The target was a putative response regulator from Desulfuromonadia.

Target sequence: MAGTEEITMLLVEDNPDEEFLTRRVLKKFPALSRIDVVKDGVEALRYLTVAENRVPPRFVLLDLKLPRVDGVDVLREMRKREETRDIPVVVLTSSDHERDMEACGKLGAAHFLQKPLDAGRMSEVLNRLGIPARSA

Starting minibinder: HPRPRPPSYREIEEQAERMFERFERRFERRFRRYRKRGYGSPEDRREFRRFLREYRRRLYEVLFD

The two are predicted to dock like this:
Amino acid sequence: MAGTEEITMLLVEDNPDEEFLTRRVLKKFPALSRIDVVKDGVEALRYLTVAENRVPPRFVLLDLKLPRVDGVDVLREMRKREETRDIPVVVLTSSDHERDMEACGKLGAAHFLQKPLDAGRMSEVLNRLGIPARSA
Amino acid sequence: HPRPRPPSYREIEEQAERMFERFERRFERRFRRYRKRGYGSPEDRREFRRFLREYRRRLYEVLFD
Repeated sequence: MAGTEEITMLLVEDNPDEEFLTRRVLKKFPALSRIDVVKDGVEALRYLTVAENRVPPRFVLLDLKLPRVDGVDVLREMRKREETRDIPVVVLTSSDHERDMEACGKLGAAHFLQKPLDAGRMSEVLNRLGIPARSA
Repeated sequence: HPRPRPPSYREIEEQAERMFERFERRFERRFRRYRKRGYGSPEDRREFRRFLREYRRRLYEVLFD
């Protein structure tokens, strides 16, 4: 009779339009019981490393910016730190530039998705992460 | 306190267009910077336009779904 484990994910996104669109799609997946949002890389690393605040997220949905590699820097820092190096990172990008994908692939990004988020592709990613992906 | 009514089709369409216009401006600024650095072939421009069309299509799918 133990309660169901709550699945928390972290969304890293500074643009309000993109956050709105992404949340609208993520709400279709009831297994994602908590969606925490941070607006930049500093907030993301603080969220991930301040243990007193929360249990680590099951995965991170990480926005990238063109070609200044801002999200790549977040991912790079996550891979350096023991407490975050194994957290799955799904890259959500508005760019189709191969350089962004190559850099994140080298740093062990688990999956790549284009904006606006597609529910079918999100379902596929959740399944690969072992998360129930039935959309409502 | 009155409950919010669901948005009409026209209101959703106007929201979609405003969001797309904001995205398009951000995307065009990135492409302009890319060109100033010596990149941005005609093929790159065609790919940028294709990406904008796909983004708009997906935006509408998300908002009308």

All structures and binding changes described here were predicted by a computational model, and none was measured.

## Mutant 1

R30K/R58F/V62M/L63I was predicted to impair binding severely. On the binder's second helix, V62 had rested against target L21, R24 and V25, L63 against target L21, and R58 against target P116. R30, on the first helix, had only grazed the target. The mutant could not be placed reliably, so no single swap could be blamed, and the starting design remained the template.

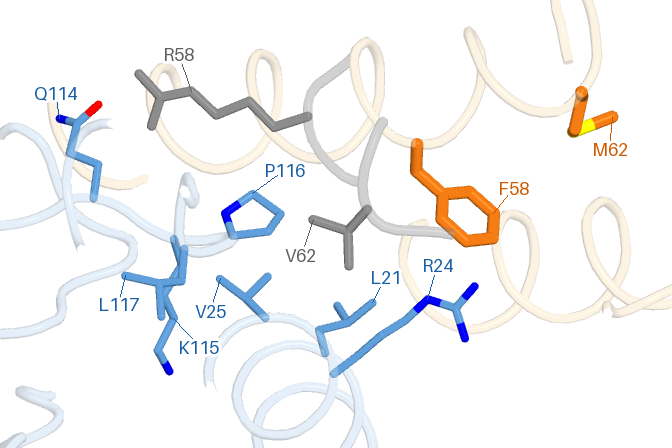
V62M and R58F overlaid on the template's pose near target L21, R24, V25 and P116, with old side chains gray, new ones orange and target residues blue. In every panel, a dashed line is a polar contact in that particular model; the text goes by what most predictions agree on, which may be fewer bonds.

## Mutant 2

Against the template, F27S/F51N/Y55K/L63E was predicted to leave a far poorer binder. Binder Y55 had hydrogen-bonded to target E18 and lain against K115 and P116, while binder F51 had covered target S94 and S95. No dependable complex emerged. Removing aromatic rings and putting a charge beside target L21 plausibly stripped away too much nonpolar surface.

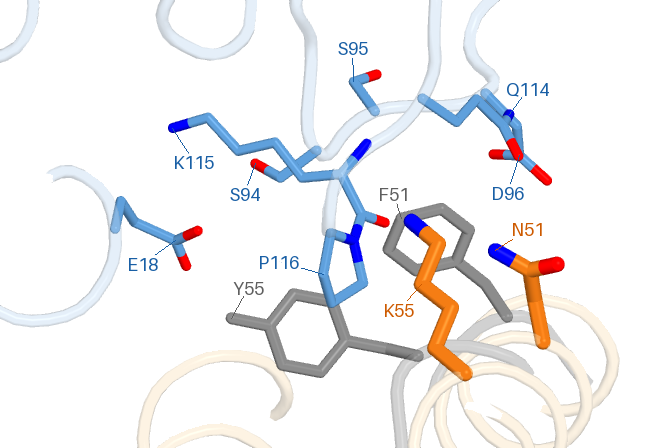
Y55K and F51N overlaid on the template's pose near target E18, S94, S95, K115 and P116.

## Mutant 3

With R22K/F23S/R30L/D65A, modelled binding deteriorated sharply. Binder R22 and D65 had formed salt bridges with target D17 and K28, respectively, and binder F23 had leaned on target S94. Serine cannot fill the space of a ring and alanine has no charge, but the mutant's position was too uncertain to show which loss mattered.

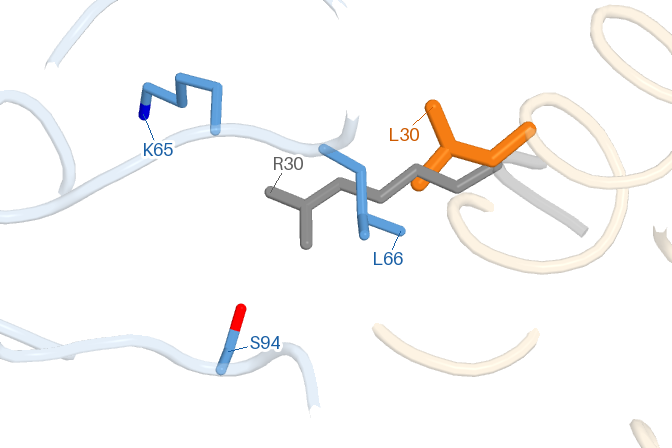
R30L superimposed on the template's pose beside target K65, L66 and S94.

## Mutant 4

What F23V/R26N/R30P/V62S produced was much weaker predicted binding. The swaps took away the charge that paired binder R26 with target E18 and replaced the valine facing target L21 and V25 with a small polar residue. Proline may also have disrupted the first helix, though there was no trustworthy complex to inspect.

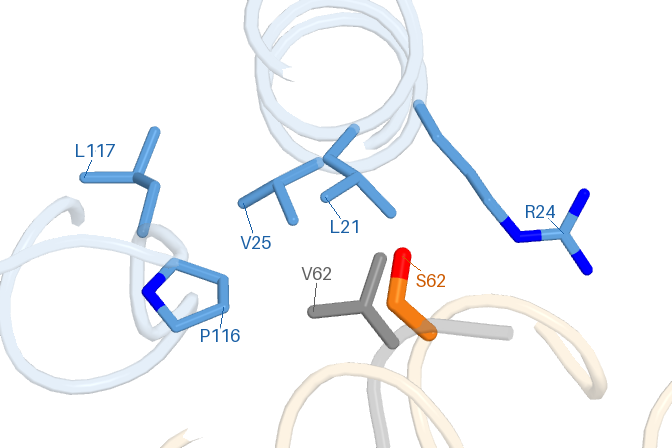
V62S overlaid on the template's pose near target L21, R24 and V25.

## Mutant 5

R26E/F51L/Y55K/L59Y was predicted to weaken binding greatly. Target E18 had been engaged by binder R26 and Y55, and both were replaced, the arginine by an acid likely to repel it. Tyrosine also added bulk where binder L59 had met target L21. The model found no convincing placement, leaving these explanations tentative.

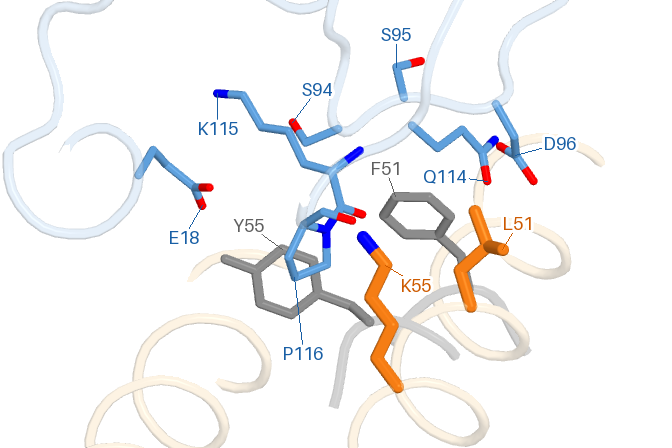
Y55K and F51L laid over the template's pose beside target E18, S94, K115 and P116.

## Mutant 6

Compared with the template, Y9R/M19I/F48H/F51R was predicted to give a much poorer binder. Binder Y9 had made no lasting contact, M19 had touched target D17, F20 and L21, and the phenylalanines had faced target S94, S95 and H97. With the mutant's binding mode unresolved, the contacts did not explain the drop.

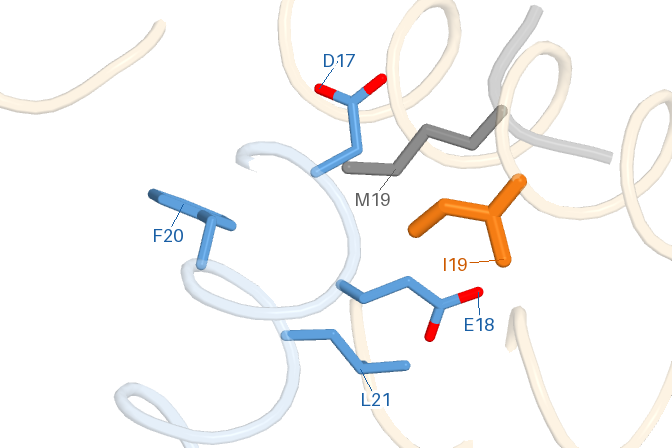
M19I beside target D17, E18, F20 and L21.

## Mutant 7

With M19F/Y55W/D65S, computed binding fell steeply. Tryptophan lacks the hydroxyl that binder Y55 had offered target E18, and serine could not keep the salt bridge to target K28. The bulkier rings at binder positions 19 and 55 may also have crowded the interface, but no reliable structure supported this.

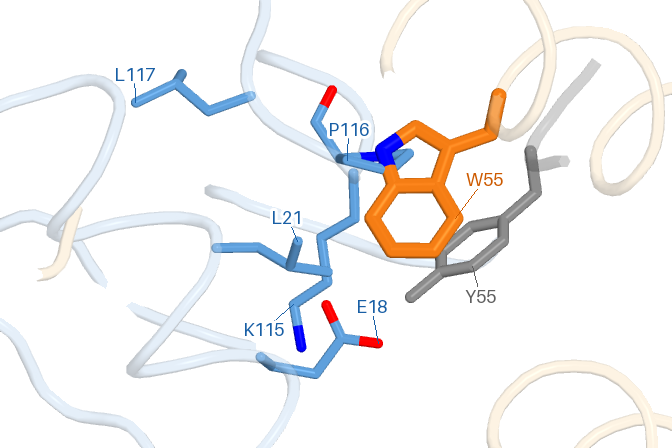
Y55W overlaid on the template's pose near target E18, L21, K115 and P116.

## Mutant 8

R26S/F48I/L63F produced far weaker predicted binding. Binder F63 lay against target F20 and L21 and kept the backbone hydrogen bond to target R24. However, S26 and I48 no longer held target E18 and H97. The unchanged binder residues F23, Y34 and D65 also lost contact with target S94, H97 and R24, respectively, suggesting a broad loosening.

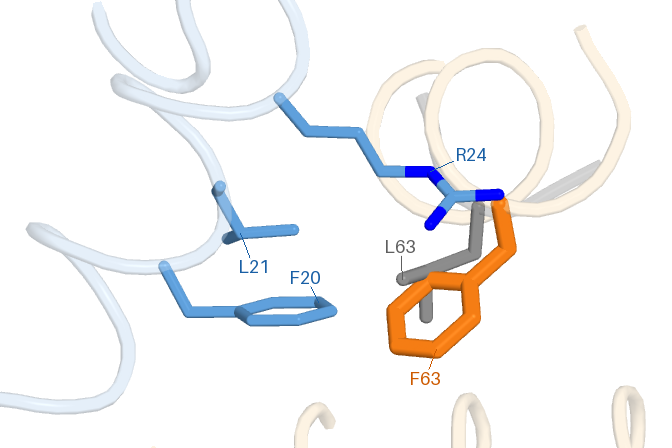
L63F beside target F20, L21 and R24.

## Mutant 9

F27Q/E28S/F51R was predicted to improve binding. Binder Q27 hydrogen-bonded to target S94, which the phenylalanine had only brushed, and R51 formed a salt bridge with target D96. Binder R30 also settled against target K65, while position 28 stayed out of contact.

Polar side chains appeared to suit this serine- and aspartate-bearing target loop. F51R had also been part of mutant 6, however, so it did not guarantee a gain. All three swaps were carried forward in the new template.

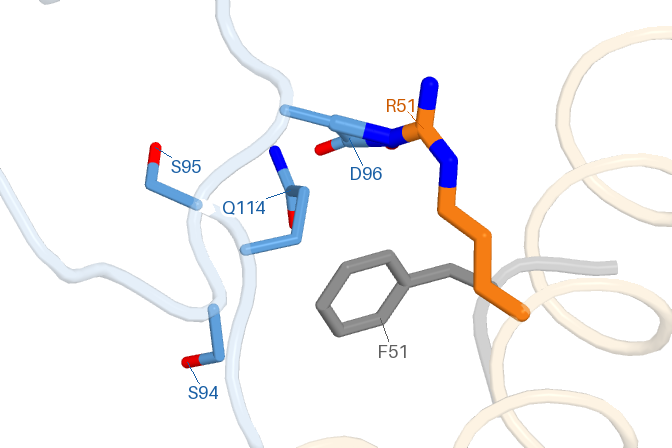
F51R beside target S94, S95, D96 and Q114.

## Mutant 10

Against the new template, R26Q/R58D/V62Q was predicted to leave a poorer binder. Binder Q26 lost the salt bridge to target E18, and D58 stayed against target P116 but lacked the arginine's hydrogen bond to the K115 backbone. Binder Q62 added hydrogen bonds to target R24 and the L21 backbone, which apparently did not compensate.

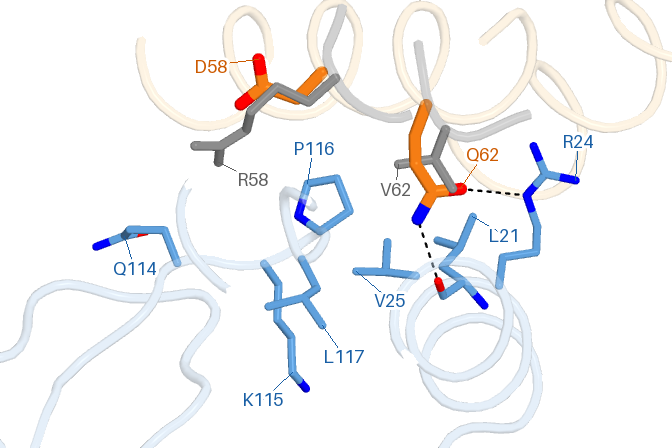
V62Q and R58D near target L21, R24, V25, K115 and P116.

## Mutant 11

With M19I/R58G/L59V/V62I, modelled binding improved over the template. Binder I62 kept the valine's contacts and also reached target P116, which G58 now scarcely met. I19 and V59 retained their predecessors' partners. Elsewhere, binder Q15 met target F20, L63 shifted from target L21 to F20, and R51 gained a hydrogen bond to target Q114.

The slightly larger isoleucine may have better filled the nonpolar surface between target L21, V25 and P116, though no swap was tested alone. All four entered the template.

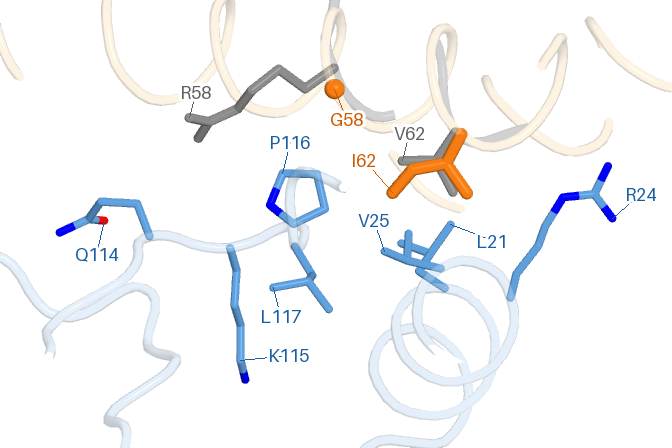
V62I and R58G near target L21, R24, V25 and P116.

## Mutant 12

What R22N/R30F/L63H/D65E produced was much weaker predicted binding. Asparagine removed the charge facing target D17, and phenylalanine could not supply the hydrogen bond that binder R30 now made to target S94. Histidine put a more polar group where binder L63 had met target F20. The complex was too uncertain to rank these causes.

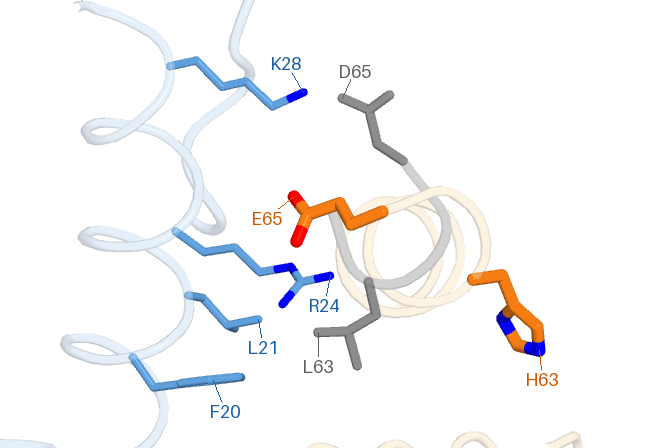
L63H and D65E overlaid on the template's pose near target F20, R24 and K28.

## Mutant 13

F23R/Q27M/L63F/D65G was predicted to impair binding severely. Binder F63 preserved the leucine's contacts, which suggested the trouble lay elsewhere. R23 only skimmed target E18 and S94, M27 had no lasting partner, and G65 gave up the salt bridge to target K28. The hydrogen bonds from binder R30 and R51 to target S94 and Q114 also disappeared.

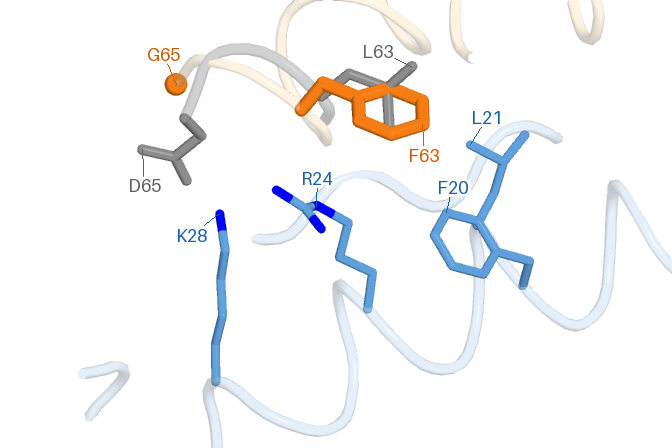
L63F and D65G beside target F20, L21, R24 and K28.

## Mutant 14

Relative to the template, F23A/Q27N/R51D/Y55F was predicted to make a far poorer binder. Binder R51 had hydrogen-bonded to target Q114 and the K115 backbone, a role a short acid was unlikely to fill. Y55F removed the hydroxyl facing target E18, and F23A the ring against target S94. No credible bound arrangement was found.

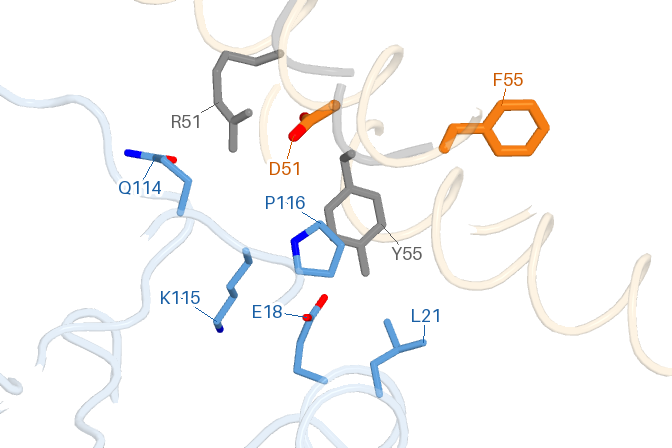
Y55F and R51D superimposed on the template's pose near target E18, Q114, K115 and P116.

## Mutant 15

With I19L/R22K/L63H/D65S, computed binding deteriorated greatly. The first two swaps were conservative, although they reshaped the side chains facing target D17. The others weakened the nonpolar character beside target F20 and removed the side-chain charge paired with target K28. The mutant could not be positioned with confidence, so the cause stayed open.

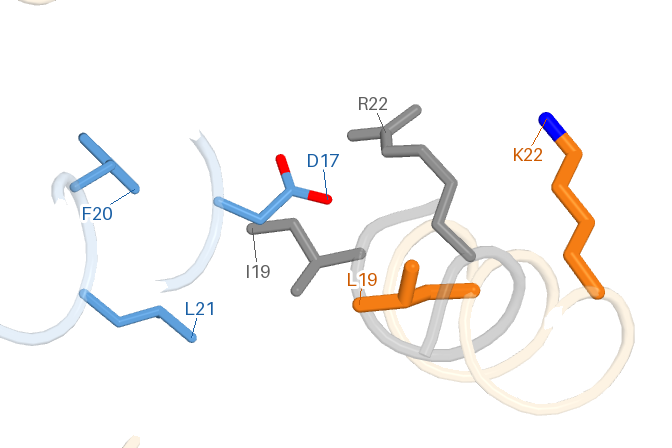
I19L and R22K laid over the template's pose beside target D17, F20 and L21.

## Mutant 16

R22Y/F23I/R51A/I62K produced far weaker modelled binding. The mutant lost the arginines that had engaged target D17 and Q114, along with the ring against target S94. Lysine also brought a charge to the nonpolar site formed by target L21, V25 and P116. That was plausibly costly, though no reliable complex was obtained.

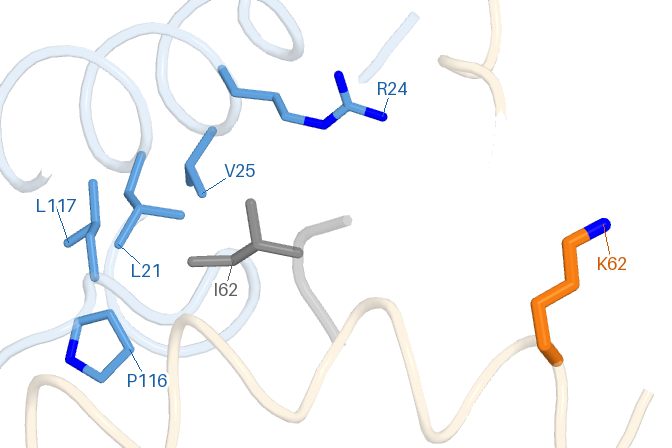
I62K overlaid on the template's pose near target L21, R24, V25 and P116.

## Mutant 17

Q15L/R18A/R30D was predicted to make little difference to binding. Binder L15 touched target F20 as the glutamine had, and binder position 18 remained out of contact. D30 exchanged the arginine's hydrogen bond to target S94 for a salt bridge with target K65, perhaps an even trade. Binder L63 also regained target L21. The template was kept.

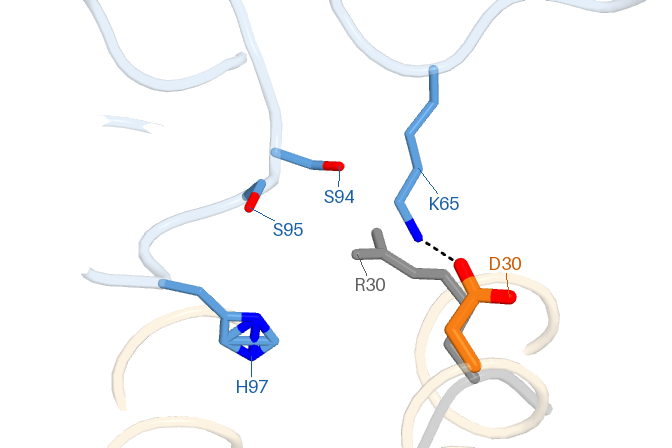
R30D beside target K65, S94, S95 and H97.

## What the predictions favored

The best design was mutant 11, which carried M19I/F27Q/E28S/F51R/R58G/L59V/V62I. Its interface was modelled with confidence, and it was predicted to bind far better than the starting design.

Final sequence: HPRPRPPSYREIEEQAERIFERFERRQSRRFRRYRKRGYGSPEDRREFRRRLREYRRGVYEILFD

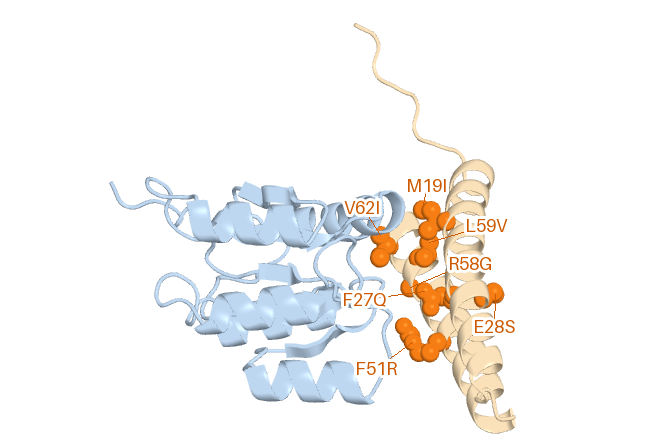
The final complex, with the target pale blue, the binder pale orange and side chains that differ from the start shown as orange spheres.

The predictions favored aliphatic side chains at binder positions 19, 59, 62 and 63, covering target F20, L21, V25 and P116. Around that patch they favored complementary polar groups: binder R22 against target D17, binder R26 and Y55 against target E18, and binder D65 against target K28. Near target S94 and Q114, the preferred combination was the binder's F23 ring with polar Q27 and a long, hydrogen-bonding R51. There was some latitude at binder positions 15, 18 and 30, and position 58 accepted glycine.

The changes to avoid were replacing binder F23 or Y55, disturbing the salt bridges at binder positions 22, 26 and 65, and putting polar or charged side chains at 62 or 63. Each appeared only in mutants with weaker predicted binding, but always alongside other swaps, so its individual cost remained an inference.